The target was a glycosyltransferase family protein from Halobacteria.

Target sequence: MGWDAESRHVLFPYPREREVKNYPRAERVVDAAREYLDTPVTLHSVTGVPHAEMPTYLNAADALLLTSNHEGSPNAVKEALACNLPVVATDVGDVRTRLDGLAQAHVGRSDAELVDGLVAVLRSDERPRGRERVREISRQHTGEQLLALYREVVDG

Starting minibinder sequence: SREFALFLLALLVSDNDDDAQDFIFLFMAMSPEEKKEISKQIIELYNKLKNKEYKEKIKRKLEKFEKEYGLPSLSEIVKAMQ

Folding the sequences together gives this model.
């Protein structure tokens, strides 16, 4: 990957120029968080990557930072969860619903809340059980299929 | 785990397009070691299935993903289903 092992790596999964994604806010949050951390922090705007390569970036990162002004159901959050990547995000769209109760996931409305969340995540090596959360979310609409498959393959 | 492999197959049998996208991203997110183990479990469970409709859906979607993403580990699964 080439990312410096001595730094903590914060992933912003959008182009810097997309106004709704609010890269300037991500910059402010990271700048403020640096004051509370003993390690260097590098903010990465990751864009133009083939979808198949995206897990490589998510697996190399220490946190996903989503500072969007508005979202519906951001794929970046689900993708980060699938990689067990900590998430720090604004309280937009369905983000709070998706992250509520999950360790190493923080949702905030103010810069201060986002900074606190980012500092907490970057001070820890612990990873959330994000992949399990994806399974929990999906079970609501795959339950019948899962039960049917289970019955076919489980010998009693 | 065997339970997680069943969940992945349920995503492929689902009529919801978002479930198929969840499958491929979850698979891509796995380490090489995880992919090897989960692929073995998927093949084993697939071979136990008797429901022809389910087997057809699984095979068709995996073949589509194999063509689209070109992942060696996915090609191994598809070959085992021939």
């Amino acid at each position: 990957m080439g990312w410096d092992a001595e730094s903590r790596h914060v992933l912003f999964p959008y182009p810097r120029e997309r106004e709704v994604k609010n890269y300037p806010r991500a910059e402010r949050v990271v700048d403020a968080a640096r004051e509370y951390l003993d390690t260097p922090v590098t903010l990465h705007s990751v864009t133009g990557v083939p979808h198949a390569e995206m897990p490589t970036y998510l697996n190399a990162a220490d946190a996903l930072l989503l500072t969007s002004n508005h979202e519906g159901s951001p794929n970046a959050v689900k993708e980060a969860l699938a990689c067990n990547l900590p998430v720090v995000a604004t309280d937009v769209g369905d983000v709070r619903t998706r992250l509520d109760g999950l360790a190493q996931a923080h949702v905030g409305r103010s810069d201060a809340e986002l900074v606190d969340g980012l500092v907490a995540v970057l001070r820890s090596d612990e990873r959330p059980r994000g992949r399990e959360r994806v399974r929990e979310i999906s079970r609501q609409h795959t339950g019948e299929q899962l039960l049917a498959l289970y019955r076919e393959v489980v010998d009693g | 785990s065997r339970e997680f492999a069943l969940f992945l197959l349920a995503l492929l049998v689902s009529d919801n397009d978002d479930d198929a996208q969840d499958f491929i991203f979850l698979f891509m997110a796995m380490s090489p070691e995880e992919k090897k183990e989960i692929s073995k479990q998927i093949i084993e469970l697939y071979n136990k299935l008797k429901n022809k409709e389910y087997k057809e859906k699984i095979k068709r979607k995996l073949e589509k993903f194999e063509k689209e993403y070109g992942l060696p580990s996915l090609s191994e699964i598809v070959k085992a289903m021939q």

All structures and outcomes here were computed predictions rather than measurements, and real binding may differ.

The first candidate changed binder leucine 11 to arginine, in helix 1, and was disfavored by the calculation. Leucine had only grazed target Ser138 and Thr142, whereas arginine hydrogen-bonded to both. However, binder Ala10 and Val13 lost contact with target Gln145, so making room for the long side chain may have cost more than its bonds returned. The starting sequence remained the working design.

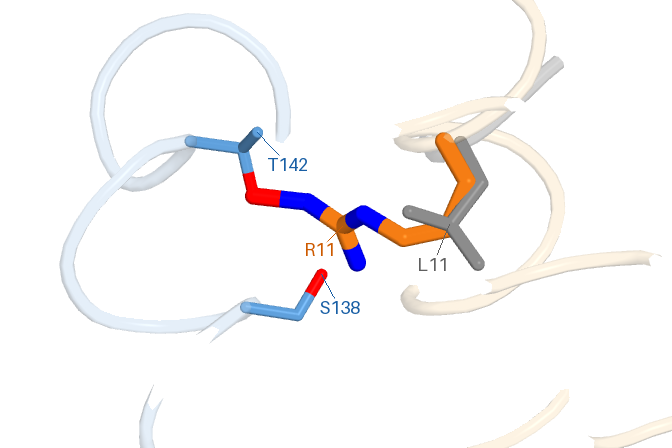
Leucine 11 to arginine beside target Ser138 and Thr142, with the old side chain in gray, the new one in orange and target residues in blue. Here and below, any dashes link polar atoms that lie close in one sampled model; the text counts only contacts that most of the models share.

Phenylalanine 25 to isoleucine in helix 2, with lysine 52 to proline in helix 4, was favored, and both entered the working design. The ring had spread over a patch including target Pro55, Leu58 and Ala82, while the smaller isoleucine settled against target Lys78 and Glu79. Position 52 had no lasting contact in either form. Binder Leu6 also reached target Leu146, which may reflect a better seating of helix 1, though neither substitution could be credited alone.

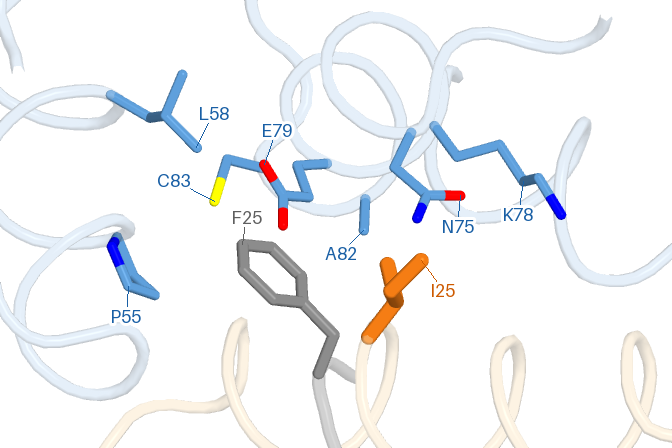
Phenylalanine 25 to isoleucine among target Pro55, Leu58, Lys78, Glu79 and Ala82.

The next candidate combined alanine 10 to tyrosine with lysine 50 to asparagine, and the calculation strongly disfavored it. Binder Ala10 in helix 1 had nestled against target Gln145 and Leu146, and the loop residue Lys50 had made a backbone hydrogen bond to target Glu152. The altered binder could not be placed reliably, possibly because a tyrosine ring did not fit where a methyl group had sat.

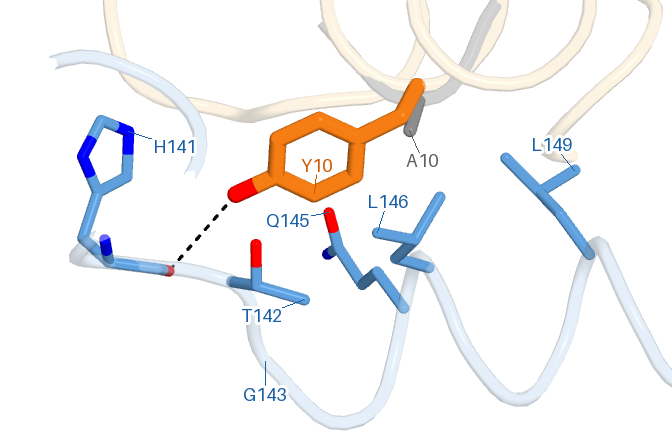
Alanine 10 to tyrosine near target Thr142, Gln145 and Leu146.

Leucine 9 to valine in helix 1, together with glutamine 21 to arginine in helix 2, was strongly disfavored. The original residues had only brushed target Leu149 and Asn75, respectively, yet no dependable arrangement of the complex emerged. Such slight contacts did not explain the result.

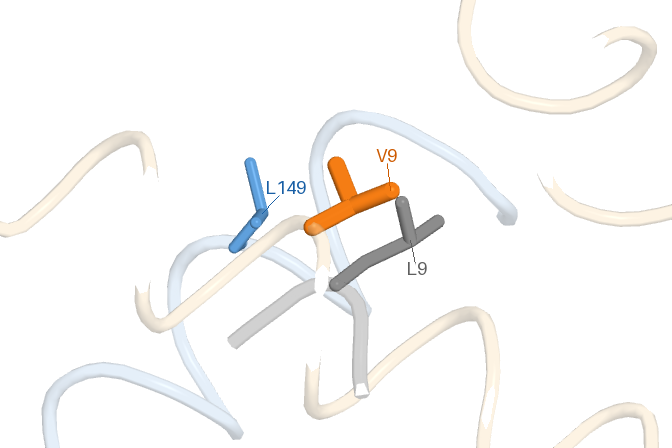
Leucine 9 to valine next to target Leu149.

Changing phenylalanine 7 to leucine and leucine 71 to methionine was heavily disfavored. In helix 1, Phe7 had lain across target Arg135, Ser138 and Arg139, while the loop residue Leu71 had touched target Ala52. The candidate's placement was uncertain. An aromatic face can pair with arginine in a way that leucine cannot, which may have contributed.

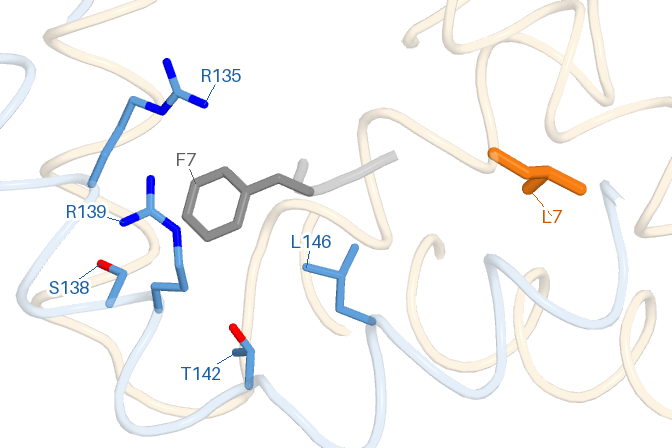
Phenylalanine 7 to leucine, overlaid on the earlier design's pose, with target Arg135, Ser138 and Arg139.

Alanine 10 to isoleucine, paired with lysine 50 to asparagine, was disfavored by a wide margin. The fit against target Gln145 and Leu146 and the bond to target Glu152 gave way to an unreliable model. Crowding at position 10 would account for both isoleucine and tyrosine, but both candidates also carried Asn50, which could equally have been responsible.

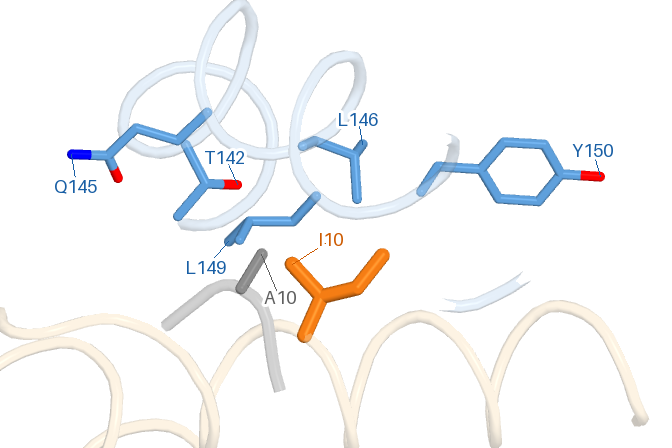
Alanine 10 to isoleucine beside target Gln145, Leu146 and Leu149.

A candidate with alanine 29 to aspartate in helix 2 and glutamate 34 to glutamine in helix 3 was strongly disfavored. Ala29 had rested on target Ala82 and Cys83 and made a backbone hydrogen bond to target Arg131, with which Glu34 formed a salt bridge. No trustworthy complex resulted, perhaps because a charge entered a snug site while a charge pair was removed.

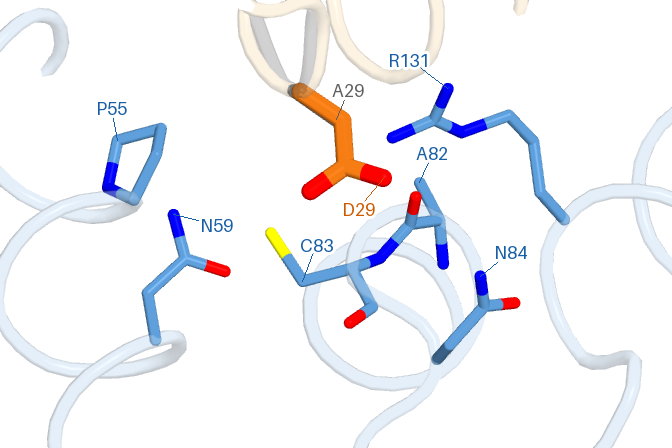
Alanine 29 to aspartate, overlaid on the earlier design's pose, with target Ala82, Cys83 and Arg131.

Leucine 6 to valine in helix 1 came with tyrosine 69 to glutamine in helix 4, and the calculation sharply disfavored the pair. The shorter valine kept target Leu149 and Tyr150 but no longer reached Leu146, and glutamine only skimmed target His51, where the tyrosine had packed. Binder Leu26 also lost target Arg131. Thinner packing at several sites was a plausible cause.

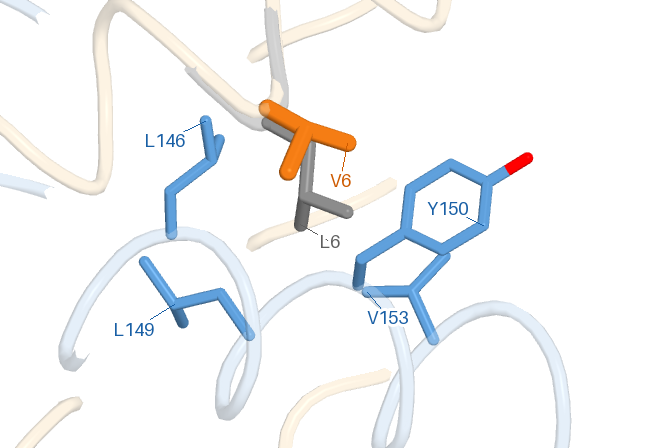
Leucine 6 to valine among target Leu146, Leu149, Tyr150 and Val153.

Methionine 28 to phenylalanine in helix 2, plus leucine 45 to phenylalanine in helix 3, was disfavored. Phe28 pressed more fully on target His51 and Ala52 than methionine had, and position 45 stayed against target Val153. Meanwhile binder Leu6 traded target Leu146 for Val153, and binder Asp19 left target Thr142, suggesting that the added bulk disturbed the fit elsewhere.

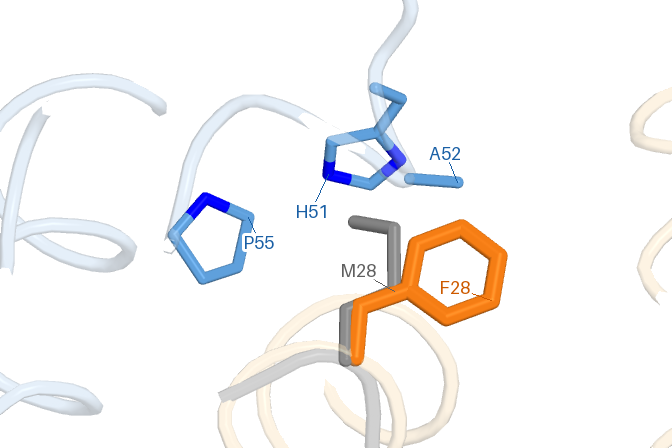
Methionine 28 to phenylalanine near target His51, Ala52 and Pro55.

Aspartate 19 to alanine in helix 2 and tyrosine 54 to leucine in helix 4 were together favored by the calculation and joined the working design. Position 19 moved from target Thr142 to His141, and binder Phe7, Ala10 and Leu11 all closed onto Thr142. Leu54 gave up most of the tyrosine's contact with target Ala148, Leu149 and Glu152. The benefit may have come from a closer approach of helix 1, permitted by either substitution.

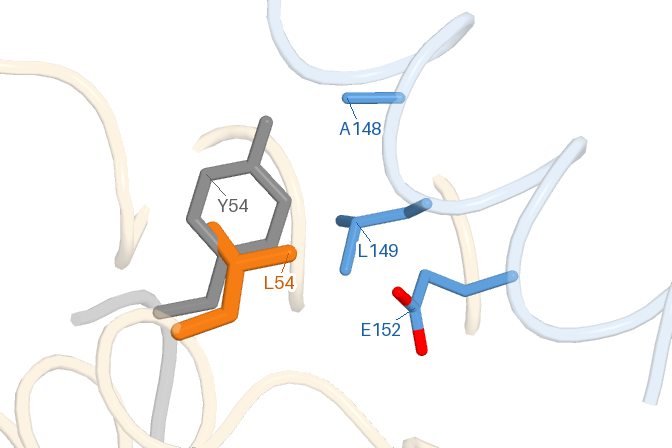
Tyrosine 54 to leucine beside target Ala148, Leu149 and Glu152.

Combining leucine 11 to tyrosine with alanine 29 to aspartate was strongly disfavored. Leu11 had leaned on target Thr142 and Ala29 on target Ala82, but the candidate had no well-defined position on the target. This echoed the earlier result with Asp29, although the bulky ring at position 11 might also have interfered.

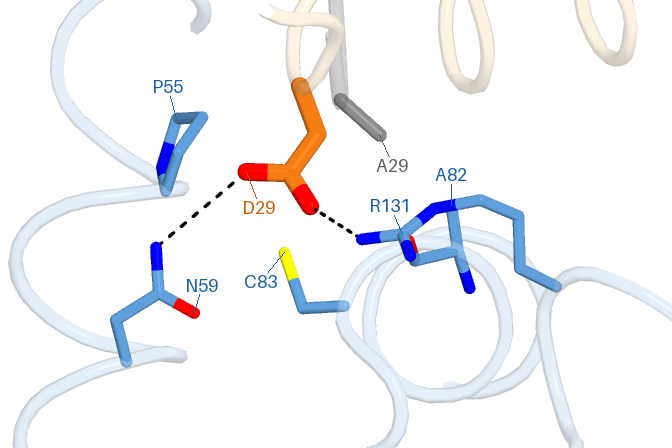
Alanine 29 to aspartate near target Pro55, Ala82, Cys83 and Arg131.

On its own, leucine 9 to arginine was heavily disfavored. The leucine had made only glancing contact with target Leu149, so the interface offered little explanation for the loss of a reliable complex. Leu9 may instead have supported the binder's own fold, a role that charged arginine or shorter valine could fill poorly.

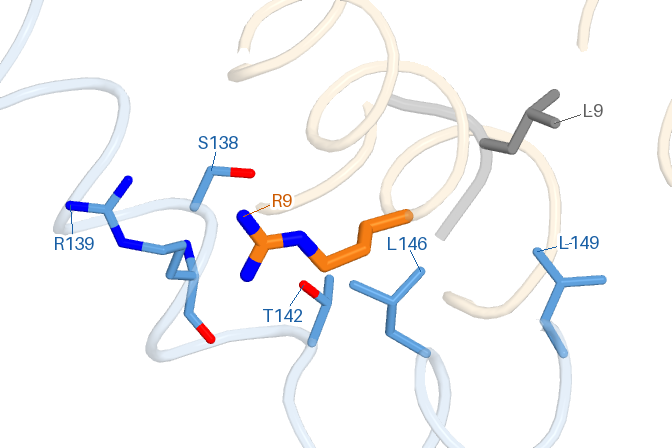
Leucine 9 to arginine with target Arg139, Thr142, Leu146 and Leu149.

Another single substitution, phenylalanine 7 to glutamate, was favored and carried forward. Where the ring had simply lain against target Arg135 and Arg139, the carboxylate formed salt bridges with both, and the side chain also touched target Thr142 and Leu146. Binder Glu3 gained a bridge to Arg139 as well. Matching this positive patch apparently outweighed the loss of the bonds from binder Ala29 and Glu34 to target Arg131.

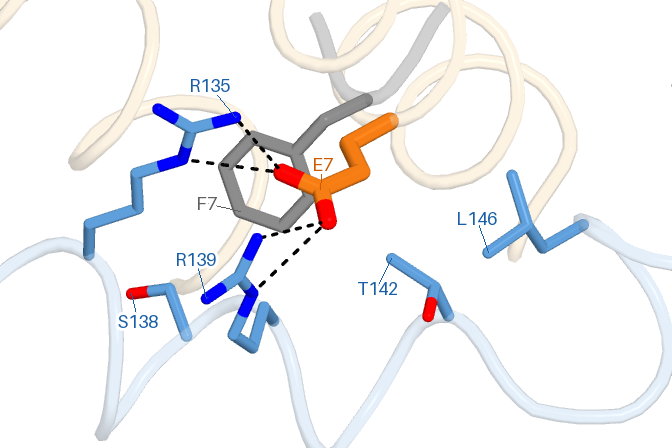
Phenylalanine 7 to glutamate beside target Arg135, Arg139, Thr142 and Leu146.

Glutamate 3 to glutamine and leucine 11 to isoleucine, both in helix 1, gave a strongly disfavored candidate. Neutral Gln3 lacked the salt bridge to target Arg139, and Ile11 kept target Thr142 but lost His141. Binder Glu7 and Ala10 also came away from Thr142. The missing charge, the altered branching or both may have loosened the helix.

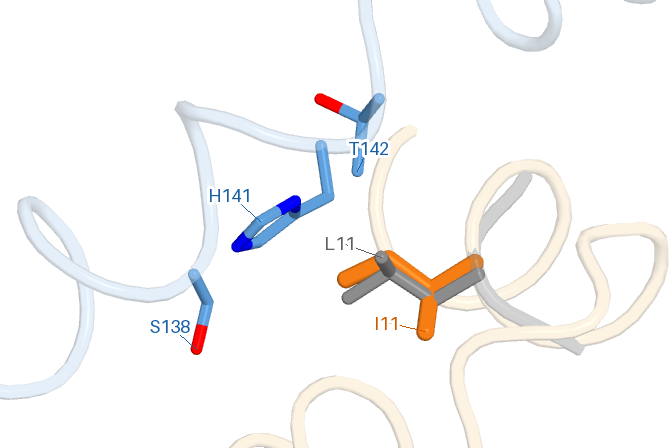
Leucine 11 to isoleucine near target Ser138, His141 and Thr142.

Glutamate 7 to valine, alanine 29 to valine and asparagine 51 to glutamate were tried together, and the calculation disfavored them by a large margin. Val7 retained only target Leu146, giving up both arginine salt bridges. Val29 extended its contact from target Ala82 to Pro55 and Cys83, and loop position 51 kept its backbone bond to target Glu152. The lost charge pairing seemed the likeliest cause, though it was not isolated.

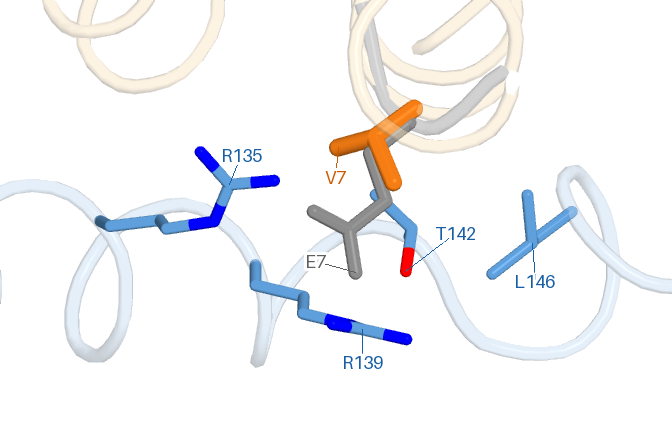
Glutamate 7 to valine among target Arg135, Arg139, Thr142 and Leu146.

A candidate carrying glutamate 3 to arginine, phenylalanine 23 to arginine and leucine 26 to isoleucine was sharply disfavored. Position 3 lost its bridge to target Arg139. In helix 2, Arg23 kept the ring's contacts with target Arg135 and Ser138 and added hydrogen bonds, but brought positive charge close to Arg135 and Arg139, while Ile26 lost target Ala82. Repulsion plausibly outweighed the new bonds.

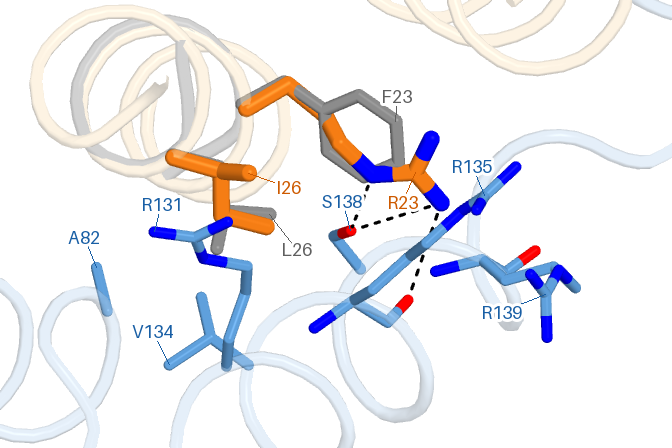
Leucine 26 to isoleucine and phenylalanine 23 to arginine near target Ala82, Val134, Arg135, Ser138 and Arg139.

Leucine 45 to isoleucine in helix 3, with proline 72 to glutamate and valine 78 to isoleucine in helix 5, was favored, and all three passed into the working design. Ile45 drew back from target Val153, and positions 72 and 78 had no stable target contact before or after. Binder Ala29 and Glu34 regained their bonds to target Arg131, while Glu3 lost its bridge to target Arg139. The substituted residues' own contacts did not explain the gain, which may have been indirect.

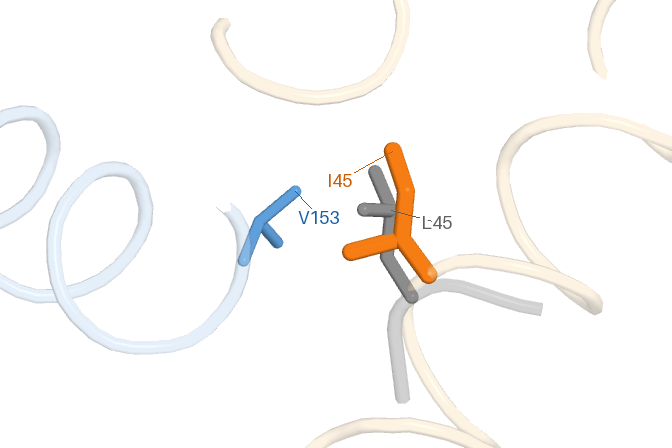
Leucine 45 to isoleucine next to target Val153.

Arginine 2 to proline, with isoleucine 45 to serine, was neither favored nor disfavored, so the working design stood. Position 2 shifted its faint contact from target Val153 to Val154, and Ser45 sat more firmly on Val153. Binder Glu3 recovered its bridge to target Arg139 as Ala29 and Glu34 released target Arg131, an exchange that may have roughly balanced.

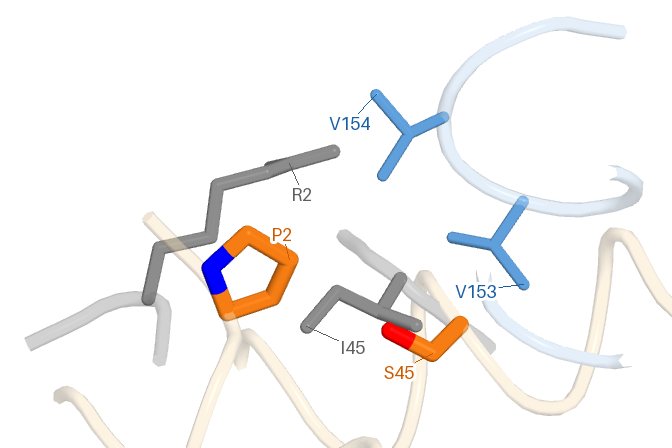
Isoleucine 45 to serine and arginine 2 to proline beside target Val153 and Val154.

Glutamate 7 to leucine, along with alanine 29 to serine, was strongly disfavored by the calculation. The binder could no longer be positioned with confidence. Leucine could not replace the salt bridges to target Arg135 and Arg139, and serine added a polar group where alanine had met target Ala82 and Cys83. Either might have done the damage.

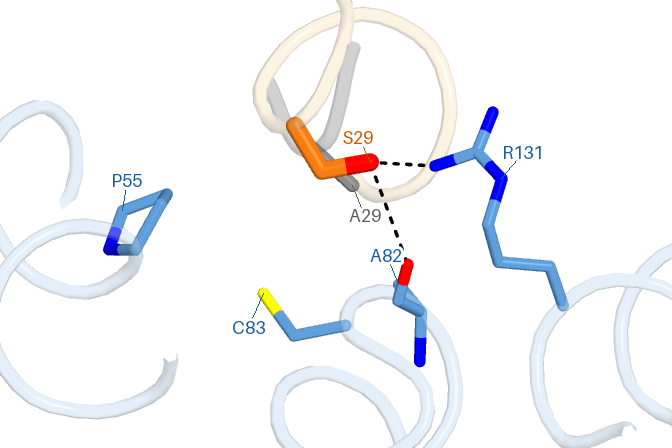
Alanine 29 to serine near target Pro55, Ala82, Cys83 and Arg131.

The best design overall carried Glu7, Ala19, Ile25, Ile45, Pro52, Leu54, Glu72 and Ile78. It was strongly favored over the starting sequence, and its interface was predicted with confidence.

Best design sequence: SREFALELLALLVSDNDDAAQDFIILFMAMSPEEKKEISKQIIEIYNKLKNPELKEKIKRKLEKFEKEYGLESLSEIIKAMQ

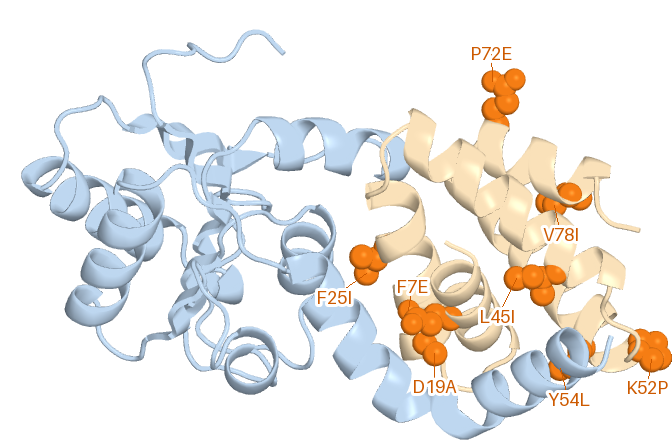
The whole final complex, with the target in pale blue, the binder in pale orange and side chains that differ from the start as orange spheres.

Against this target, the predictions favored acidic side chains facing the basic residues: binder Glu7 at target Arg135 and Arg139, Asp22 at target Lys78, and Glu34 at target Arg131. Of these, only Glu7 was tested alone. Nonpolar packing surrounded these pairs. In helix 1, Phe4 met target Arg135, Leu6 met target Leu149 and Tyr150, and Ala10 and Val13 met target Gln145. In helix 2, Ile25 lay on target Asn75, Lys78 and Glu79, Leu26 on target Val134 and Arg135, and Ala29 on target Ala82 and Cys83. Binder Met28 and Tyr69 covered target His51, and the loop backbone at positions 50 and 51 held target Glu152.

The predictions also favored keeping leucine at binder positions 9 and 11, where arginine alone was disfavored. On the less direct evidence of combined substitutions, they favored keeping alanine at 10 and 29 and leucine at 6, and avoiding aliphatic side chains at 7 or positive charge beside the target's arginines.